# Reading a nanobody interface on cytidine deaminase

Target, a fungal cytidine deaminase: MPAADNQGDLIHGLTVTEVDALSKGPYSQFRVGAAILIHPSSSSSASSAPEIILGANVENAAYPVGTCAERVAVGTAVTTFGYGRGDIKAVGVATDLADQYCSPCGMCRQFLREFLELDTPIFMHTRDGKYEVKTMGELLPMSFGPDVLPPPEQLLAQRKEHENNGTKA

Starting binder, a nanobody (VHH): QVQLVESGGGLVQAGGSLRLSCAASGSISNAIFIGWYRQAPGKQRELVAAILGNRTANYADSVKGRFTLSRDNAKNTVYLQMNSLKPEDTAVYYCNVLIDDDYWGQGTQVTVSS

A model of the two together, with the target as the first chain:
Amino acid sequence: MPAADNQGDLIHGLTVTEVDALSKGPYSQFRVGAAILIHPSSSSSASSAPEIILGANVENAAYPVGTCAERVAVGTAVTTFGYGRGDIKAVGVATDLADQYCSPCGMCRQFLREFLELDTPIFMHTRDGKYEVKTMGELLPMSFGPDVLPPPEQLLAQRKEHENNGTKA
Amino acid sequence: QVQLVESGGGLVQAGGSLRLSCAASGSISNAIFIGWYRQAPGKQRELVAAILGNRTANYADSVKGRFTLSRDNAKNTVYLQMNSLKPEDTAVYYCNVLIDDDYWGQGTQVTVSS
Repeated sequence: MPAADNQGDLIHGLTVTEVDALSKGPYSQFRVGAAILIHPSSSSSASSAPEIILGANVENAAYPVGTCAERVAVGTAVTTFGYGRGDIKAVGVATDLADQYCSPCGMCRQFLREFLELDTPIFMHTRDGKYEVKTMGELLPMSFGPDVLPPPEQLLAQRKEHENNGTKA
Repeated sequence: QVQLVESGGGLVQAGGSLRLSCAASGSISNAIFIGWYRQAPGKQRELVAAILGNRTANYADSVKGRFTLSRDNAKNTVYLQMNSLKPEDTAVYYCNVLIDDDYWGQGTQVTVSS
């Protein structure tokens, strides 16, 4: 059982045992788990019950090509369940190291930036249930992301408006 | 079908305190997520404080040690105690509770004068 102070469970139901079971790492003893709390608020199913999607790190002998737990979890959310930006309420990450908060690496921060709102909380745990919260925007300040460019539908609308004005003229 | 109504905002001098309340029209004891967010004019909305499930509260660095999030399940009410207020805390504060759906309050204005 994790620590008894209500922080014994890792975020969204992940525990050290669940992290171990999800981690498929043949090369290291460092285990990382991730949980994505889903609530589709503005997409095709706004009344859907909240759900949790889990991921674990996937190691590679060429360490740079390994896939972090949070990328696995978000990849599953997107590819298996069809979720996208606006559907993710919170992200949790955890490690089996007792004295270190598990935070997303730089590549994973940029990957998450595509799918999280800037104020989406990311809960970073140690093995013993301590945790800190940072938002997407706090972990990757001044970042490039989808909200820096006009949405595709806005670009299409601007193009249609231009075409209509040209035809009328 | 839960409605959230914030109250307790207002004008206060720097160094002062306010207590925000968020009254829910239904049970919050099964909430998956409880949060307070704030948005100042021209700025991105930011998370101030959050409770995940029945865990202890966690706070943004900018308010840690000054703000306390608590809840009273018997009254279906969420609170944000704000002490040592600064002009930078000026914002509209929003209560958020995720249960069977994601519920948001309409917001309450907090203005901190220097």

The target site spans strand residues Leu37, Lys89, Pro121, Phe123 and Tyr131 to Thr135, with neighbouring loops and helices. Numbering is sequential along each chain, not by an antibody scheme. All structures and binding outcomes here are predictions, with no measurements behind them.

Each mutant is made from, and compared with, the incumbent: the best design so far, initially the starting binder. Substituted residues always belong to the binder, and the residues they contact to the target.

## CDR1 and the Phe123 patch

Do p.Phe33Ile and p.Ile99Lys improve complementarity? In CDR1, Phe33 rests against Lys89, Pro121 and Phe123; in CDR3, Ile99 grazes Pro50.

Result: No, predicted binding worsens greatly, and no reliable pose emerges. Losing the ring may matter, but the added charge is not tested separately.

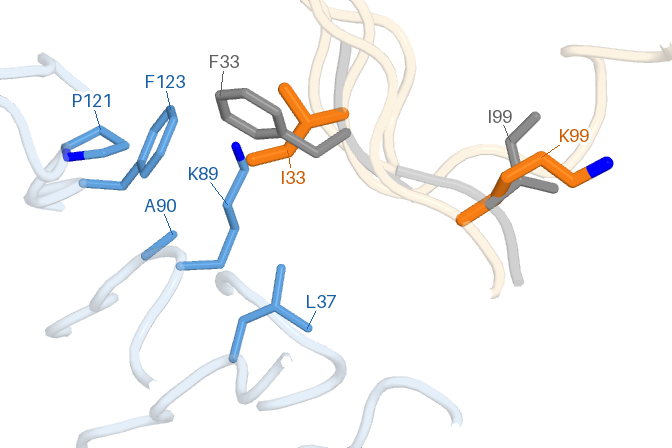
p.Phe33Ile and p.Ile99Lys, overlaid on the earlier pose near Lys89, Pro121 and Phe123, with old side chains gray, new ones orange and target residues blue. Dashes in these pictures mark polar contacts in a single prediction; the discussion ignores those that don't recur across predictions.

Does p.Phe33Val alone, at that same patch, favour or disfavour binding?

Result: It strongly disfavours predicted binding, leaving the pose uncertain. Valine is still hydrophobic, so the patch probably needs the ring's reach and flat face.

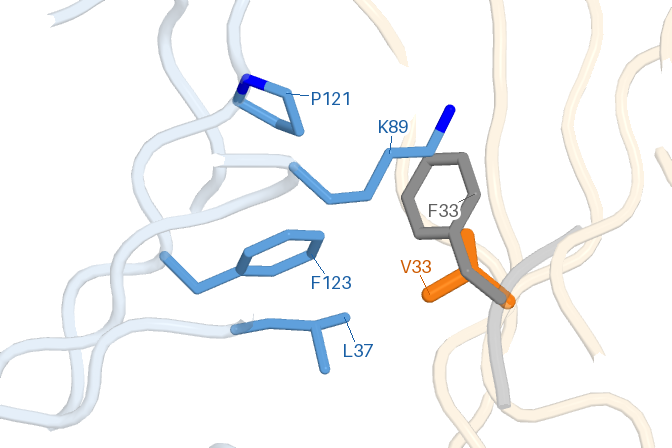
p.Phe33Val, overlaid on the earlier pose near Lys89, Pro121 and Phe123.

Do p.Phe33Glu and p.Arg55His make the association less stable? Arg55, in CDR2, lies against Leu10 and hydrogen-bonds to His125 and the backbone of Asp9 and Leu10.

Result: Yes, the modelled association is far less stable, with no dependable pose. Glutamate plausibly suits this largely nonpolar patch poorly, despite Lys89; histidine's share is unknown.

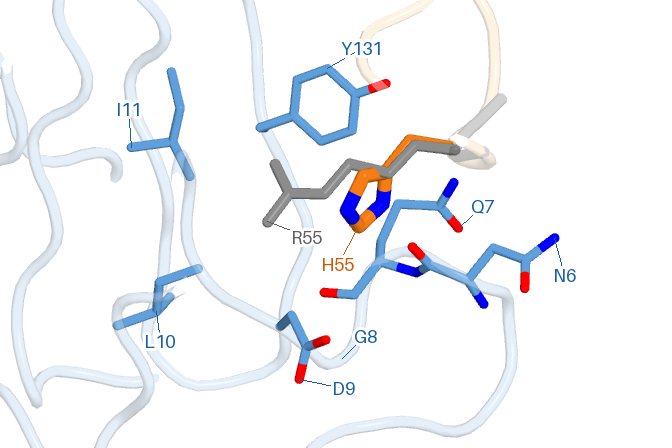
p.Arg55His, overlaid on the earlier pose near Asp9, Leu10 and Tyr131.

## Across CDR2 and CDR3

Would p.Leu52Thr with p.Asn96Ser bind any differently? Leu52 (CDR2) touches Ile11, and Asn96 (CDR3) hydrogen-bonds to Lys89.

Result: Yes, more weakly in the prediction, and the placement is uncertain. Both side chains shorten, so either may fall short of its partner.

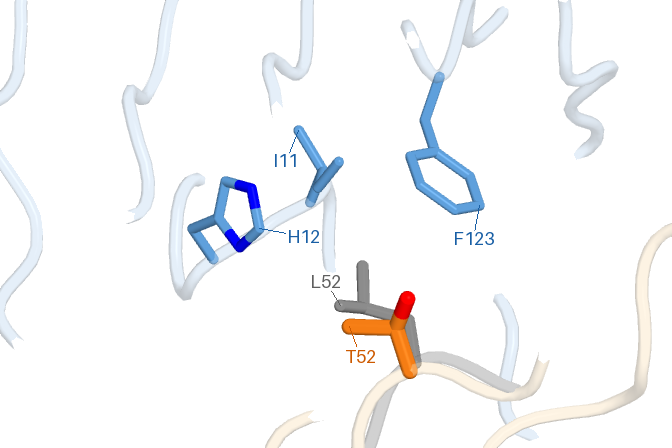
p.Leu52Thr, overlaid on the earlier pose near Ile11, His12 and Phe123.

True or false: p.Asp100Asn strengthens binding? Asp100, in CDR3, only brushes Ser48, Ala49 and Pro50.

Result: False; predicted binding is essentially unchanged. Asparagine skims the same residues plus Pro40, suggesting that this peripheral charge matters little.

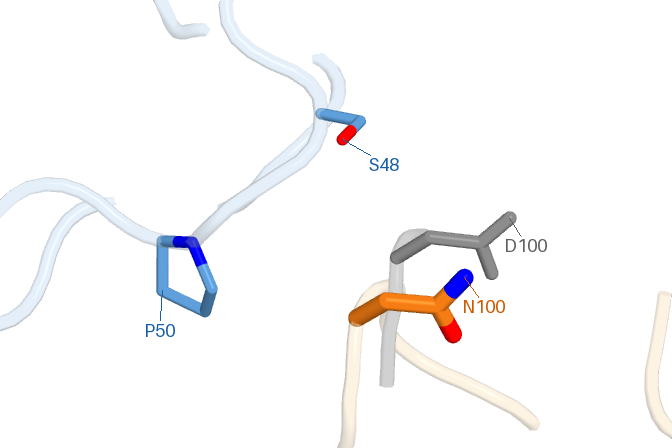
p.Asp100Asn beside Ser48 and Pro50.

Do p.Phe33Glu and p.Thr56Phe improve complementarity? Phe33 covers the Phe123 patch, while Thr56, in CDR2, hydrogen-bonds through its backbone to Tyr131.

Result: No, computed binding is much worse, without a trustworthy pose. Every mutant lacking Phe33 has fared this way, so Phe56 need not be responsible.

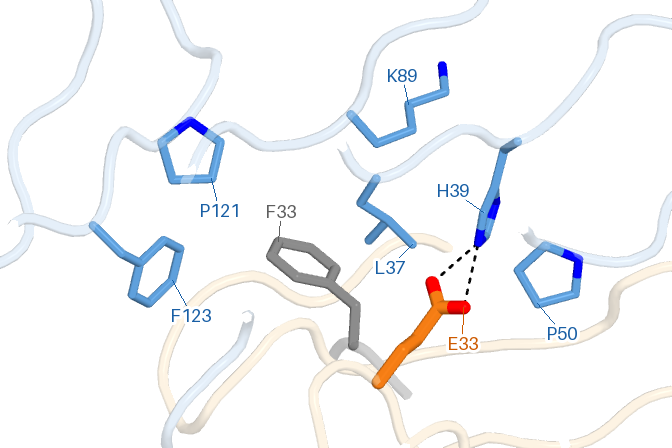
p.Phe33Glu among Leu37, Lys89, Pro121 and Phe123.

Do p.Arg55Gly and p.Asn58Gly favour or disfavour binding? Arg55 reaches Asp9, Leu10 and His125. Asn58, also in CDR2, lies along Tyr131 to Val133, hydrogen-bonding to that strand's backbone.

Result: They disfavour predicted binding, and the pose is unresolved. Two glycines may remove too much contact or loosen the loop; neither can be blamed individually.

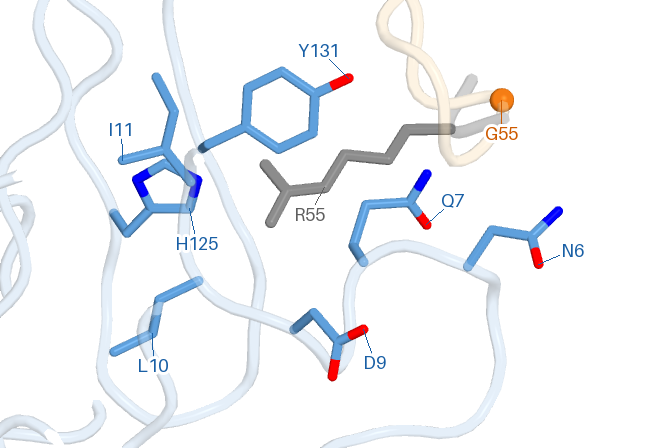
p.Arg55Gly, overlaid on the earlier pose near Asp9, Leu10 and His125.

Does p.Leu98Glu make the association less stable? Leu98, in CDR3, nestles against Leu37, His39 and Pro50.

Result: Yes, much less stable by prediction, with no convincing pose. Burying a carboxylate against leucine and proline probably costs hydration with little in return.

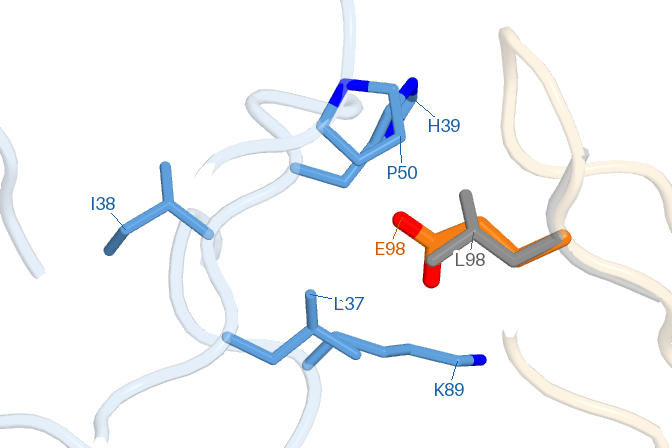
p.Leu98Glu, overlaid on the earlier pose near Leu37, His39 and Pro50.

## Around the Tyr131 strand

Would p.Asn58Tyr, replacing the amide that bonds to the backbone of Tyr131 and Val133, change binding?

Result: No, the mutant is expected to bind much as before. Tyr58 touches Val133 and hydrogen-bonds to Glu138, but the backbone bonds go, as does binder Phe33's contact with target Phe123. Gains and losses may cancel.

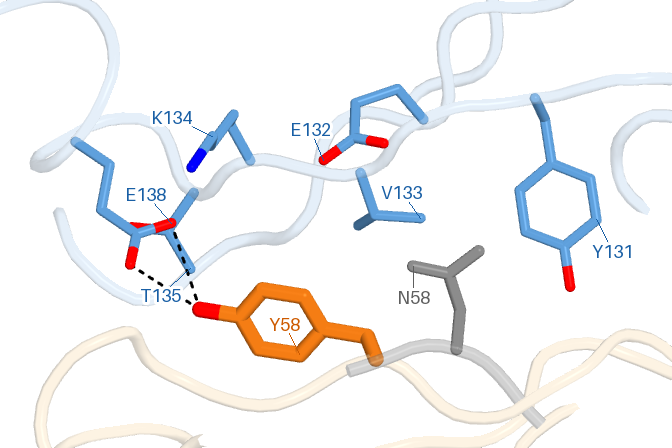
p.Asn58Tyr beside Tyr131, Val133 and Glu138.

True or false: p.Thr56Gly with p.Ala57Ser strengthens binding? Thr56 makes its backbone bond to Tyr131, which Ala57 just grazes.

Result: True, predicted binding improves, and this mutant becomes the incumbent. Both positions keep their contacts. Binder Leu52 leaves Ile11 to lie against Tyr131 and bond to it through the backbone, while binder Leu47 gains Val133. The loop may settle better against the strand, though neither substitution is isolated.

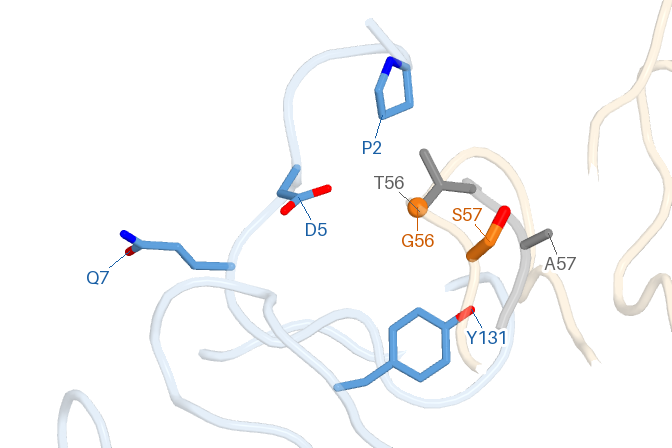
p.Thr56Gly and p.Ala57Ser near Gln7 and Tyr131.

Does p.Ile99Leu improve complementarity? Ile99 now has no lasting target contact.

Result: No, computed binding is about the same. Leucine makes none either, as fits a position off the interface.

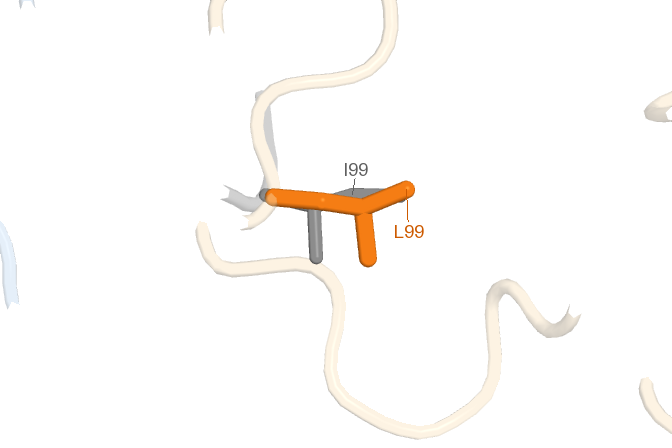
p.Ile99Leu, with no target residue near enough to draw.

Does p.Leu52Ile favour or disfavour binding? Leu52 sits against Phe123 and Tyr131, with a backbone bond to the latter.

Result: It disfavours predicted binding. Ile52 touches His12 and Phe123 but loses Tyr131, perhaps because branching nearer the backbone fits this version of the loop poorly.

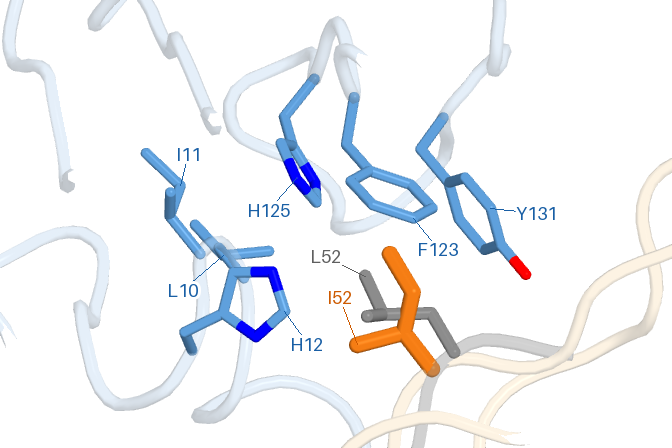
p.Leu52Ile among His12, Phe123 and Tyr131.

Does p.Leu52Ile combined with p.Asn58Ala make the association less stable? Leu52 holds Phe123 and Tyr131; Asn58 hydrogen-bonds to Glu132 and the strand's backbone.

Result: No, the modelled association becomes more stable, giving a new incumbent. Ile52 again touches His12 and Phe123, while Ala58 meets Tyr131 and Val133 without hydrogen bonds. Binder Ile32 regains Leu37, and binder Phe33 regains Lys89. Since Ile52 alone loses ground, alanine makes the difference here, possibly by letting the surfaces seat more closely.

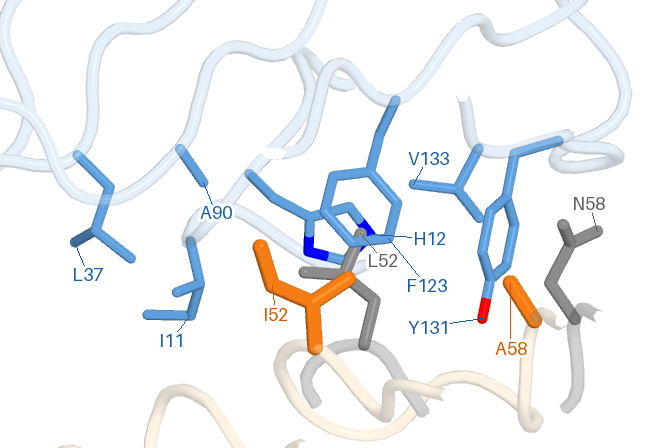
p.Leu52Ile and p.Asn58Ala near His12, Phe123, Tyr131 and Val133.

## The CDR3 edge and the CDR2 turn

Would p.Leu98Phe with p.Asp102Tyr bind any differently? Leu98 contacts Leu37, His39, Pro50 and Lys89. Asp102, also in CDR3, touches His39 and forms a salt bridge with Lys89.

Result: Yes, far more weakly by prediction, and no pose is reliable. Crowding by two rings, loss of the charge pair, or both could explain this.

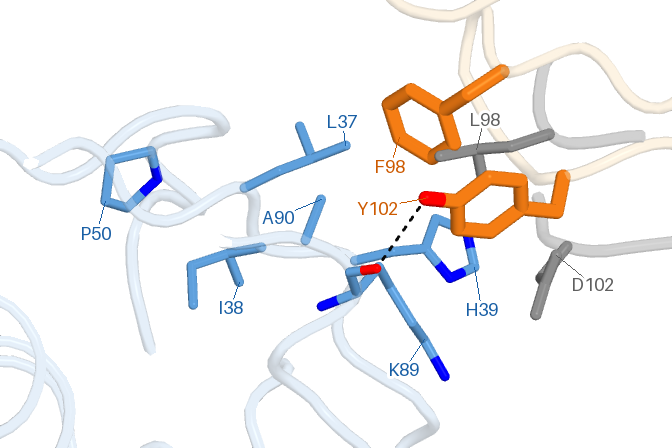
p.Leu98Phe and p.Asp102Tyr near Leu37, His39, Pro50 and Lys89.

True or false: p.Gly56Pro with p.Ala58Asn strengthens binding? Gly56 bonds through its backbone to Tyr131; Ala58 lies against Tyr131 and Val133.

Result: False; predicted binding gets much weaker. Pro56 keeps the bond and Asn58 recovers its backbone bonds, so contacts hardly explain the drop. Proline may strain the turn, and alanine's advantage is also surrendered.

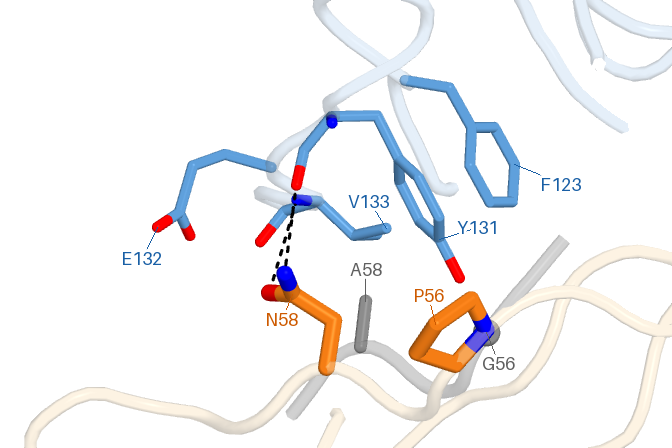
p.Gly56Pro and p.Ala58Asn near Tyr131, Glu132 and Val133.

Does p.Arg55Gly alone improve complementarity? Arg55 now touches Asp9 and Tyr131 and hydrogen-bonds to the backbone of Gly129.

Result: Yes, computed binding improves, and the mutant takes over as incumbent. Gly55 only skims Tyr131, but binder Ile52 gains a backbone bond to it. A more pliable turn may be worth more than arginine's contacts. The earlier setback with Gly55 involved Gly58 and a different surrounding loop.

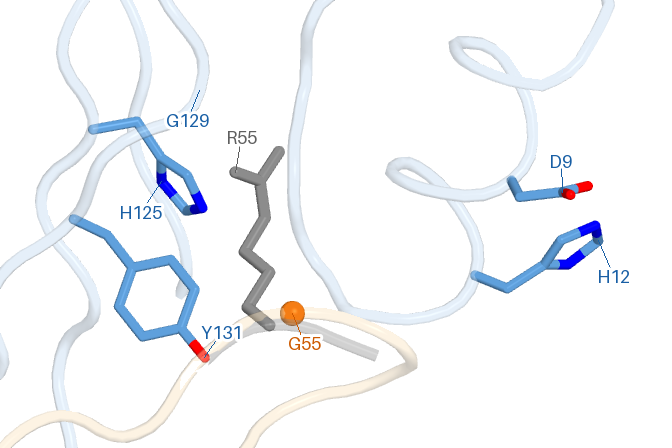
p.Arg55Gly near Asp9, Gly129 and Tyr131.

Do p.Ile51Tyr and p.Gly56Met favour or disfavour binding? Ile51, in CDR2, brushes Tyr131, to which Gly56 makes its backbone bond.

Result: They strongly disfavour predicted binding. Tyr51 finds no steady partner, and Met56 loses the bond, merely grazing Ile11. The binder shifts, its Phe33 leaving Phe123 and its Tyr37 leaving Asp119. Added bulk at either position may displace the loop.

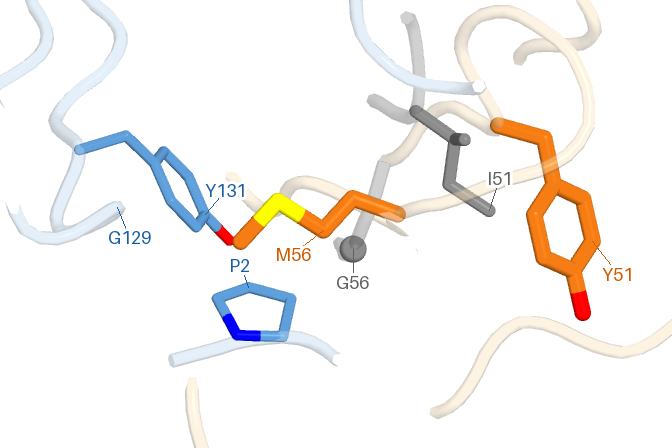
p.Ile51Tyr and p.Gly56Met near Gly129 and Tyr131.

Does p.Asp102Gly make the association less stable? Asp102 lies against His39 and pairs with Lys89.

Result: Yes, it is predicted to be less stable. Gly102 makes a backbone bond to His39, which apparently cannot replace the salt bridge.

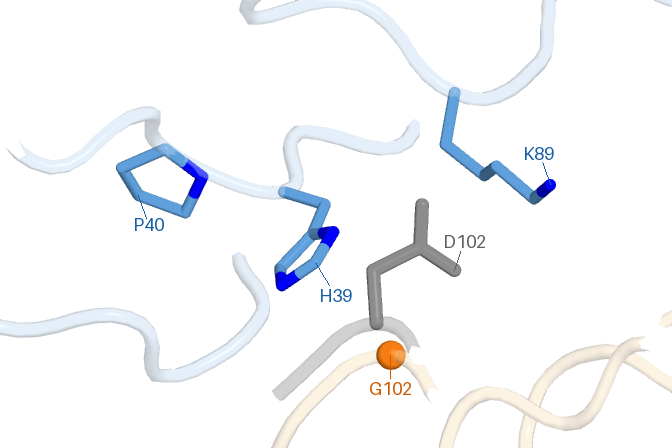
p.Asp102Gly beside His39, Pro40 and Lys89.

## What the target wants

The best design carries p.Leu52Ile, p.Arg55Gly, p.Thr56Gly, p.Ala57Ser and p.Asn58Ala, all in CDR2. It is predicted to bind far better than the start, with moderate confidence in its interface.

Final sequence: QVQLVESGGGLVQAGGSLRLSCAASGSISNAIFIGWYRQAPGKQRELVAAIIGNGGSAYADSVKGRFTLSRDNAKNTVYLQMNSLKPEDTAVYYCNVLIDDDYWGQGTQVTVSS

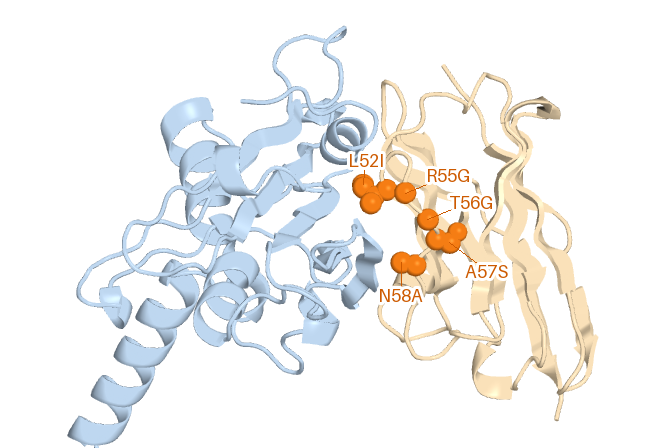
The final complex, with the target pale blue, the binder pale orange and side chains differing from the start as orange spheres.

The predictions favour keeping the binder's nonpolar anchors: aromatic Phe33 on target Pro121 and Phe123, and aliphatic Leu98 on target Leu37 and Pro50. Target Lys89 appears best served by the binder's acidic Asp102, alongside a hydrogen bond from Asn96.

Along the target's Tyr131 strand, they favour a compact CDR2: Gly55, Gly56 with Ser57, and Ala58, with Ile52 helpful only as part of that combination. Binder framework residues Arg45, Asp61 and Lys64 form salt bridges with target Asp119, Lys134 and Glu132 respectively, though none is tested. Binder positions 99 and 100 tolerate conservative changes.

The predictions argue against shrinking Phe33, putting charge on either anchor or removing the acid at 102. On the evidence of paired substitutions only, they also discourage rings at 98 and 102, and bulk or proline around the CDR2 turn.